Engineer: The target is an insect (Neoptera) DUF7041 domain-containing protein, possibly just one domain of it: MASDILGTTKQGRVQVPPFWPERPAIWFAQLEGQFELAGITADKTKFYYVTSNLDQKAALEVEDIITTPPATGKYQKIKDEICKRLSVSQEQRIRQLLEGEEIGDRTPSQFLRHLRNLAGSSSIVPDDFLRTIWVSRLPRTMQAILATQDSADLNKVAELADKIKETNSCGQIAPLNWQTKSKKPTRVDK

The starting design is a 66-residue minibinder: SEEEEEFMREIDRLLRALDQPMSDEEEREVFLAFLRLKFWVERYGASEPMIRGLREVFEKFLRRSQ

Folding the sequences together gives this model.
């Protein structure tokens, strides 16, 4: 549950739903229903309800509006910008996730954490889908070994992948370079 | 703790300010200070008095804006 410092559900006359950063348009629709039930019509009052109930990440996305709100239409402005900016930010992260994150110098576990960070909430990218993406970007031989793992705990699978990588580096053929070498050419400086 | 004492002093300042007439600019400053305290608590955790203080400040804002 996003921080509920102001109360569990009720703030003044309004039952404010927990902020839903993955679906802000739905959150606003729920909030507007509560405004109508409570008889809240004042623009500044609605604005205070929104700004006080954002998580910190969303507040940073619209910090300009929070610190310097327009003289009129405060609620509609911040609603529109939250819905717009969170959708664009999430879309960009999902595109990055789908189109070409490479493992680079990361361990398999570090790479998994990076992909989870791009995916955000599990409600948008389920763990099964994330696992499929993650495995597909590991070396082929590692993919075959990990395919035999029945563990539902993706963290334990990542630990195994880390150990497999350590063992292969002791094998001394520069196969560790094959994870990054052919996908992004190294720029040759003079 | 020293941080909690400083937090509660700021809560008291905001509560006193909200008991007086304020310009739009003064009200905005008070609200921004409230938001900073709220985000501080989200980052570092809160005692029950800190949560009650934040709630009291916000409820005063709601009463003034009606």
């Amino acid at each position: 549950m996003a921080s509920d410092i102001l109360g569990t559900t009720k703030q003044g006359r309004v039952q404010v739903p927990p902020f839903w950063p993955e679906r802000p348009a739905i959150w606003f629709a729920q909030l507007e229903g509560q405004f109508e039930l409570a008889g809240i019509t004042a623009d500044k009052t609605k604005f205070y309800y929104v700004t006080s109930n954002l998580d910190q990440k969303a507040a940073l996305e619209v910090e300009d509006i929070i610190t310097t709100p327009p003289a009129t239409g405060k609620y509609q402005k911040i609603k529109d910008e939250i819905c717009k900016r969170l959708s664009v930010s999430q879309e960009q992260r999902i595109r990055q996730l789908l189109e070409g994150e490479e493992i680079g110098d990361r361990t398999p576990s570090q790479f998994l954490r990076h992909l989870r960070n791009l995916a955000g909430s599990s409600s948008i990218v389920p763990d099964d889908f994330l696992r499929t993406i993650w495995v597909s970007r590991l070396p082929r031989t590692m993919q075959a070994i990990l395919a035999t793992q029945d563990s539902a705990d993706l963290n334990k699978v990542a630990e195994l992948a880390d150990k497999i990588k350590e063992t292969n580096s002791c094998g001394q053929i520069a196969p560790l370079n094959w994870q990054t070498k052919s996908k992004k050419p190294t720029r040759v400086d003079k | 703790s020293e941080e909690e004492e400083e937090f509660m002093r700021e809560i008291d300042r905001l509560l006193r300010a909200l008991d007086q007439p304020m310009s739009d600019e003064e009200e905005r400053e008070v609200f921004l200070a409230f938001l900073r305290l709220k985000f501080w608590v989200e980052r570092y955790g809160a005692s029950e008095p800190m949560i009650r203080g934040l709630r009291e400040v916000f409820e005063k804002f709601l009463r003034r804006s009606q």

Where do they meet?

Analyst: The binder's second and third helices lie against a largely helical surface. Target residues Y48, Y49, T51 and S52 form its middle, with K44, T45, Q56, A59, I66, T67 and the N-terminal I5 and L6 around them. Every structure and binding effect here is inferred by computation, not observed.

Engineer: The first trial changes binder F to T at position 31 and L to F at position 35. Would you keep it or drop it?

Analyst: Drop it; predicted binding suffers. F31 rests against target Y48 and T51, while L35 only grazes T51, S52 and I66. The variant has no reliable placement. Threonine may cover too little surface, or the new ring may crowd the site; the pairing hides which.

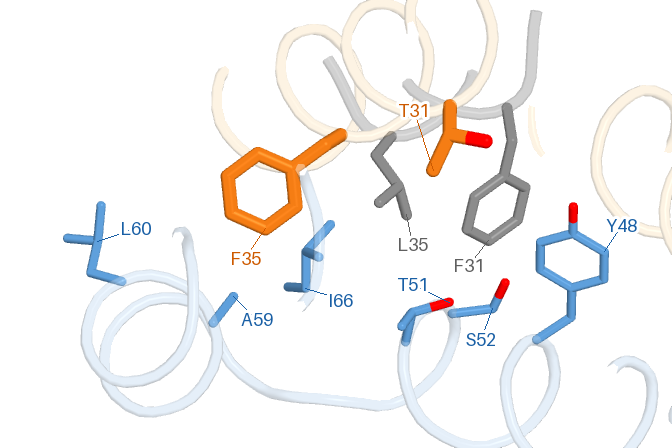
F to T at 31 and L to F at 35 near target Y48, T51, S52 and I66, with old side chains gray, new ones orange and target residues blue. These views use one predicted model apiece and draw its polar contacts as dashes; the text follows the consensus of the predictions, so the two can differ.

Engineer: Does L to K at position 62 leave binding unchanged?

Analyst: No, predicted binding goes down. L62, on the third helix, lies against target Y49, and with lysine the complex becomes uncertain. A charged tip probably suits that aromatic surface less than leucine does.

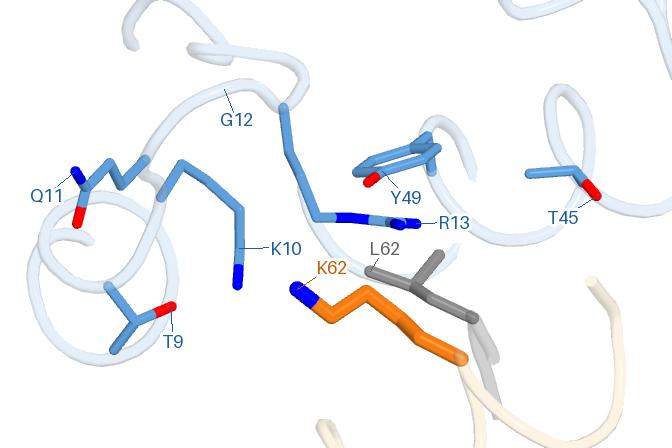
L to K at 62 near target Q11, R13, T45 and Y49.

Engineer: Real talk, is L to N at position 32 bad news for binding?

Analyst: Yes, binding is expected to suffer. L32, on the second helix, contacts target I66 and T67. Asparagine yields no dependable pose, plausibly because a polar amide is a poor partner for isoleucine.

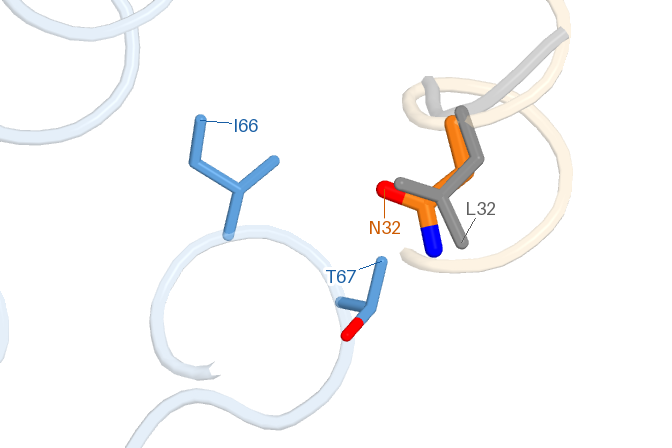
L to N at 32 near target I66 and T67.

Engineer: Keep or drop L to F at position 54 with S to Q at position 65?

Analyst: Either way; predicted binding hardly shifts, so the working design stays. F54 retains target I5 and adds L6. Q65 still touches T45 and Y48 but loses the backbone hydrogen bond to T45. Binder E59 gains a bond to G12's backbone, while K38 loses one to S52's. Gains and losses may cancel.

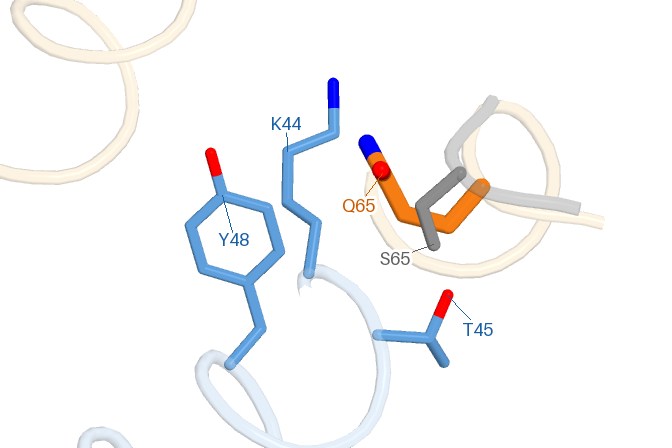
S to Q at 65 near target K44, T45 and Y48.

Engineer: Is binding unchanged by K to Q at position 38?

Analyst: No, computed binding falls. K38 hydrogen-bonds to the backbone of target S52 and L54, and the glutamine variant cannot be placed with confidence. Lysine's reach and positive charge likely suit backbone carbonyl oxygens better than a shorter, neutral amide.

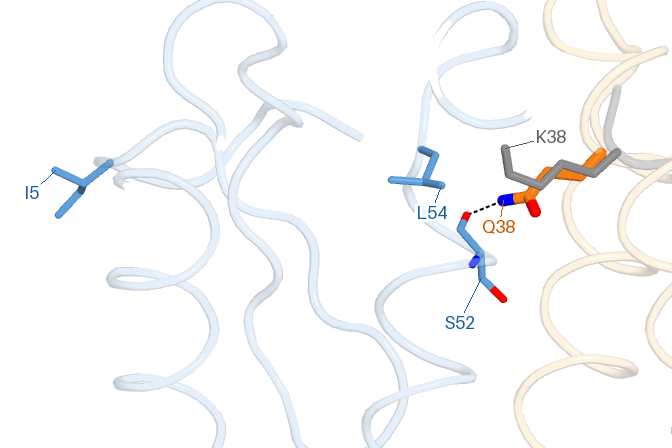
K to Q at 38 near target I5, S52 and L54.

Engineer: Are D to E at position 24 and V to A at position 41 bad news?

Analyst: No, good news: predicted binding rises, and both enter the working design. D24 has no stable contact, whereas E24 brushes target K74. A41 keeps only a faint touch on I5. Elsewhere, binder F39 gains target D55, S65 gains K44, and Q66 hydrogen-bonds to R13. The longer acid may reach nearby lysines more easily, but neither change is tested alone.

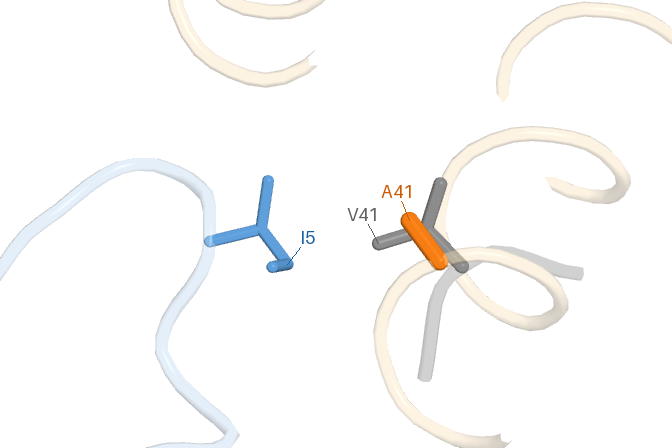
V to A at 41 near target I5.

Engineer: Would you keep V to I at position 57?

Analyst: Keep it; modelled binding improves, so it joins the working design. Neither residue makes steady contact with the target. Binder I51 picks up target I5, while R55 loses L6 and Q66 loses R13. That doesn't explain the gain, though the extra carbon might improve packing within the binder.

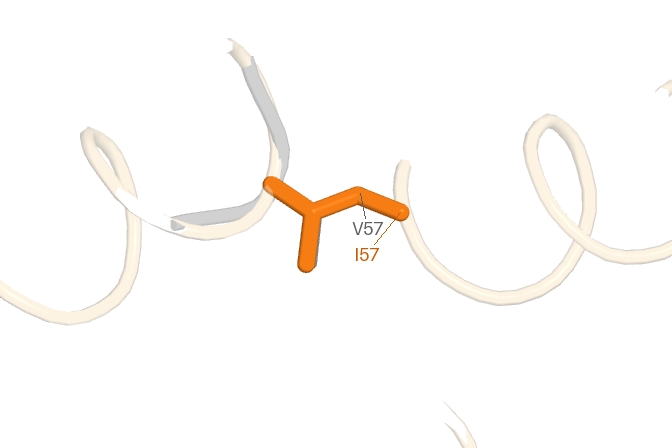
V to I at 57, with no target residue close enough to draw.

Engineer: Do F to M at position 39 and R to K at position 43 leave binding unchanged?

Analyst: No, predicted binding drops sharply. F39 covers target D55, Q56 and A59, and M39 holds none of them. Neither residue at 43 has a consistent contact in this comparison. Losing the broad, rigid ring is the likelier cause, though the two changes aren't separated.

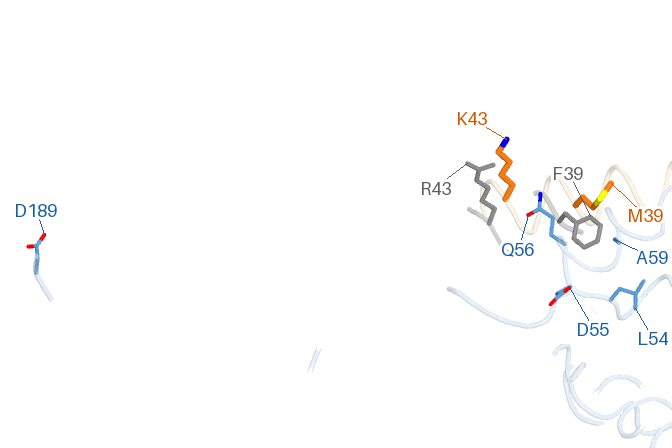
F to M at 39 and R to K at 43 near target D55, Q56 and A59.

Engineer: Is F to L at position 61 bad news?

Analyst: No, predicted binding rises, and the working design takes L61. Both side chains sit against target Y48. Binder L32 regains target I66, while R28 loses T67 and I51 loses I5. The smaller leucine may let the helices settle better around Y48, but the contacts don't establish that.

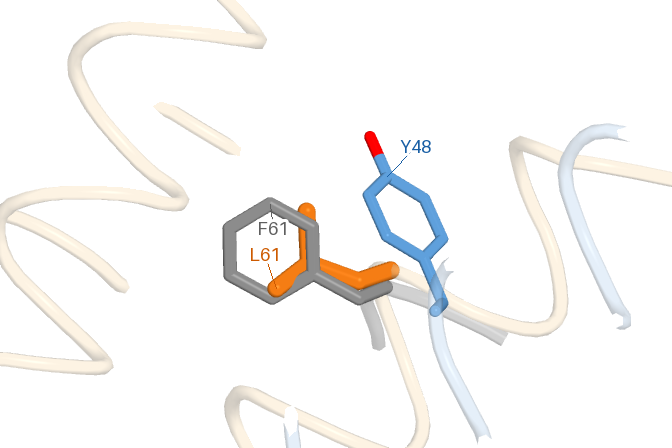
F to L at 61 near target Y48.

Engineer: Keep or drop F to L at position 31?

Analyst: Either way; computed binding is about level, and F31 stays. Leucine holds target Y48 but gives up T51. Binder E27 adds packing against Y48 as F58 loses it. A sizeable nonpolar side chain seems sufficient here, even without a ring.

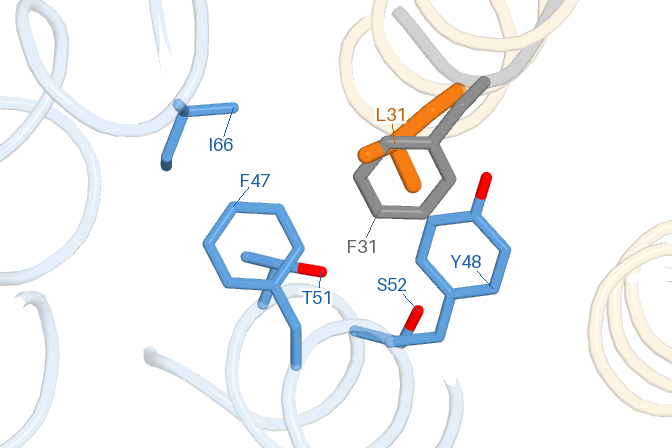
F to L at 31 near target F47, Y48 and T51.

Engineer: Does W to F at position 40 leave binding unchanged?

Analyst: Yes, essentially unchanged in the prediction, so W40 stays. Neither ring engages the target steadily, which probably explains the tolerance. Binder A41 picks up target I5 without apparent benefit.

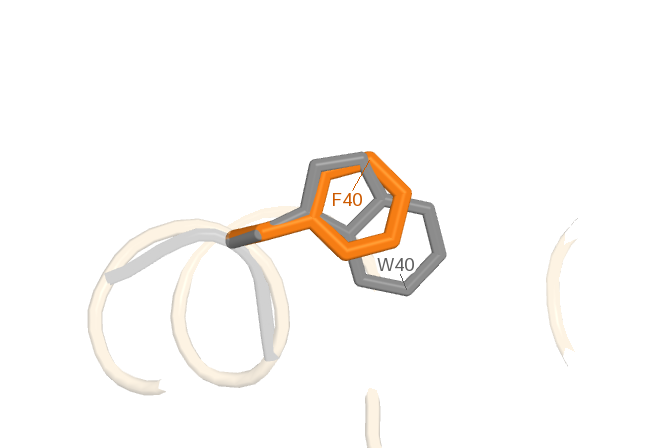
W to F at 40, with no target residue close enough to draw.

Engineer: Real talk, is E to R at position 56 bad news?

Analyst: No, it's neutral news for predicted binding, and E56 stays. This third-helix position has no lasting target contact with either charge. Binder E24 loses a salt bridge to target K44, which suggests that bridge is dispensable.

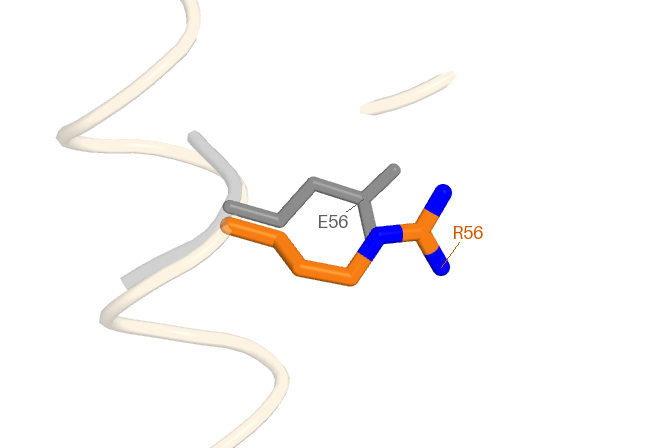
E to R at 56, with no target residue close enough to draw.

Engineer: Would you keep or drop F to V at position 7?

Analyst: Either way; expected binding barely moves, so F7 remains. It sits on the first helix, and neither residue settles against the target. Binder A41 again gains target I5 to little effect.

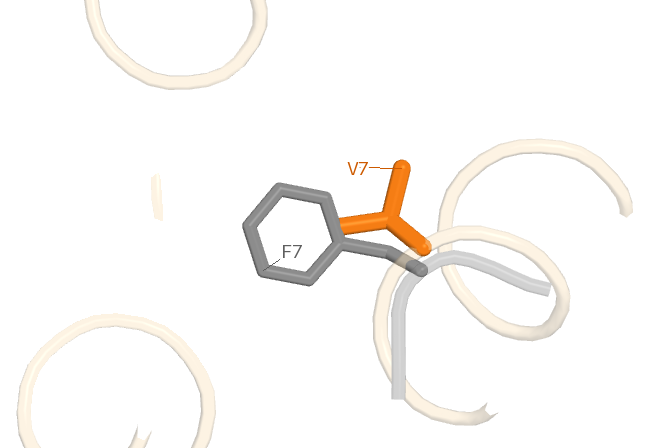
F to V at 7, with no target residue close enough to draw.

Engineer: Do L to Q at position 32 and L to F at position 61 leave binding unchanged?

Analyst: No, predicted binding goes down. Q32 keeps target T67 but loses I66, F61 still meets Y48, and binder E24 loses its bridge to K44. The result fits the earlier setback with an amide at 32, but restoring F61 also undoes a favorable change, so either could contribute.

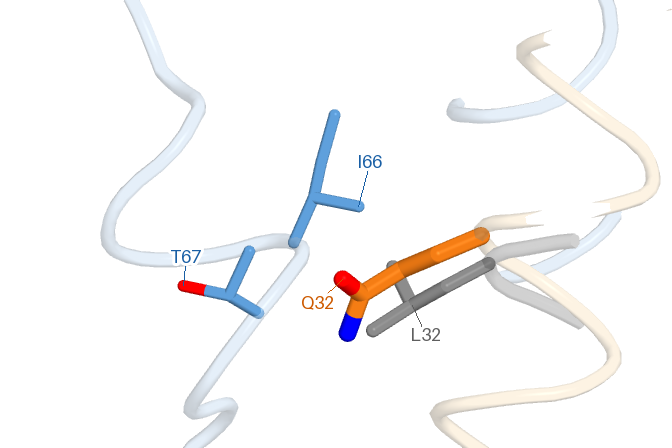
L to Q at 32 near target I66 and T67.

Engineer: Are E to A at position 6 and F to L at position 31 bad news?

Analyst: No, the prediction is neutral, and neither is carried forward. Binder position 6 forms no regular target contact with either residue. L31 again keeps target Y48 and loses T51, while binder L35 gains I66. This matches the result for L31 alone, so A6 seems to add little.

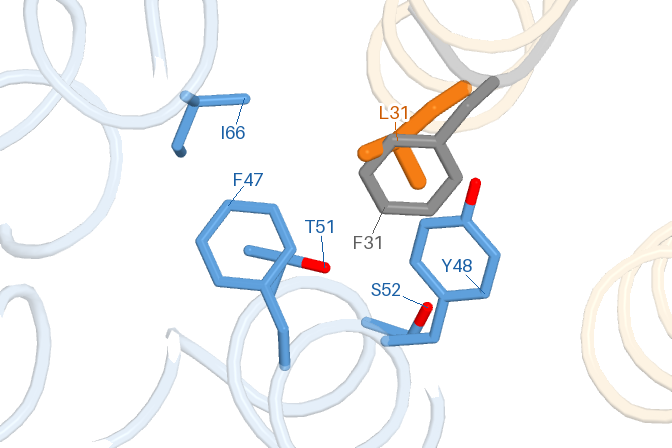
F to L at 31 near target Y48, T51 and I66.

Engineer: Keep or drop S to Y at position 65?

Analyst: Drop it; predicted binding suffers badly. S65 nestles against target K44, T45 and Y48, hydrogen-bonding to T45 both directly and through backbone. Tyrosine leaves no trustworthy pose. Flexible glutamine is tolerated here in a paired trial, so the trouble is probably the bulky, rigid ring.

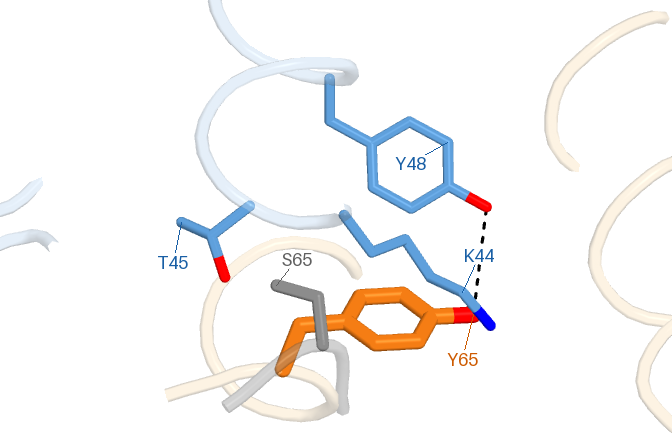
S to Y at 65 near target K44, T45 and Y48.

Engineer: Which design comes out best overall?

Analyst: The one carrying D to E at position 24, V to A at 41, V to I at 57 and F to L at 61. Its interface is confidently modelled, and its predicted binding is far better than the starting design's.

Its sequence is: SEEEEEFMREIDRLLRALDQPMSEEEEREVFLAFLRLKFWAERYGASEPMIRGLREIFEKLLRRSQ

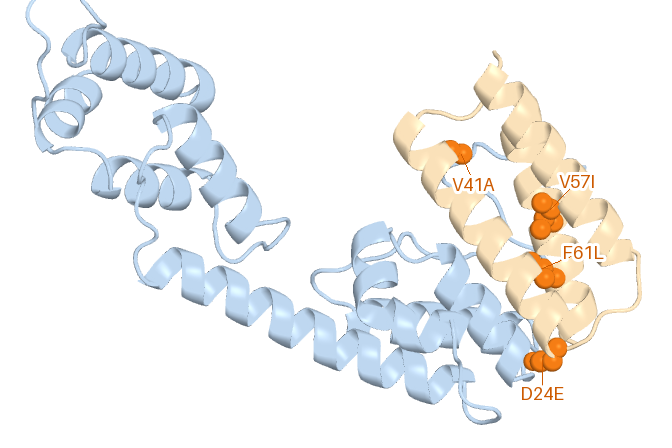
The whole final complex, with the target pale blue, the binder pale orange and side chains that differ from the start as orange spheres.

Engineer: So what does this target want from a binder?

Analyst: The predictions favor nonpolar cover over target Y48 and Y49. That means phenylalanine or leucine at binder position 31, leucine over phenylalanine at 61, and leucine at 62. Binder F58 spans both tyrosines, though it is never varied. On the flanks, they favor binder L32 against target I66 and T67, and probably the ring of F39 over D55, Q56 and A59.

For polar contacts, they favor binder K38 reaching the backbone of target S52, and a compact S65 beside T45. In the final model, binder E24 and E27 also pair with target K44, E27 hydrogen-bonds to Y48, and R43 to Q56. Away from the interface, isoleucine is preferred to valine at binder position 57, while 6, 7, 40 and 56 tolerate the changes tried.

The predictions argue against amides at binder position 32, lysine at 62, glutamine at 38 and tyrosine at 65. They also disfavor T31 with F35, and especially M39 with K43.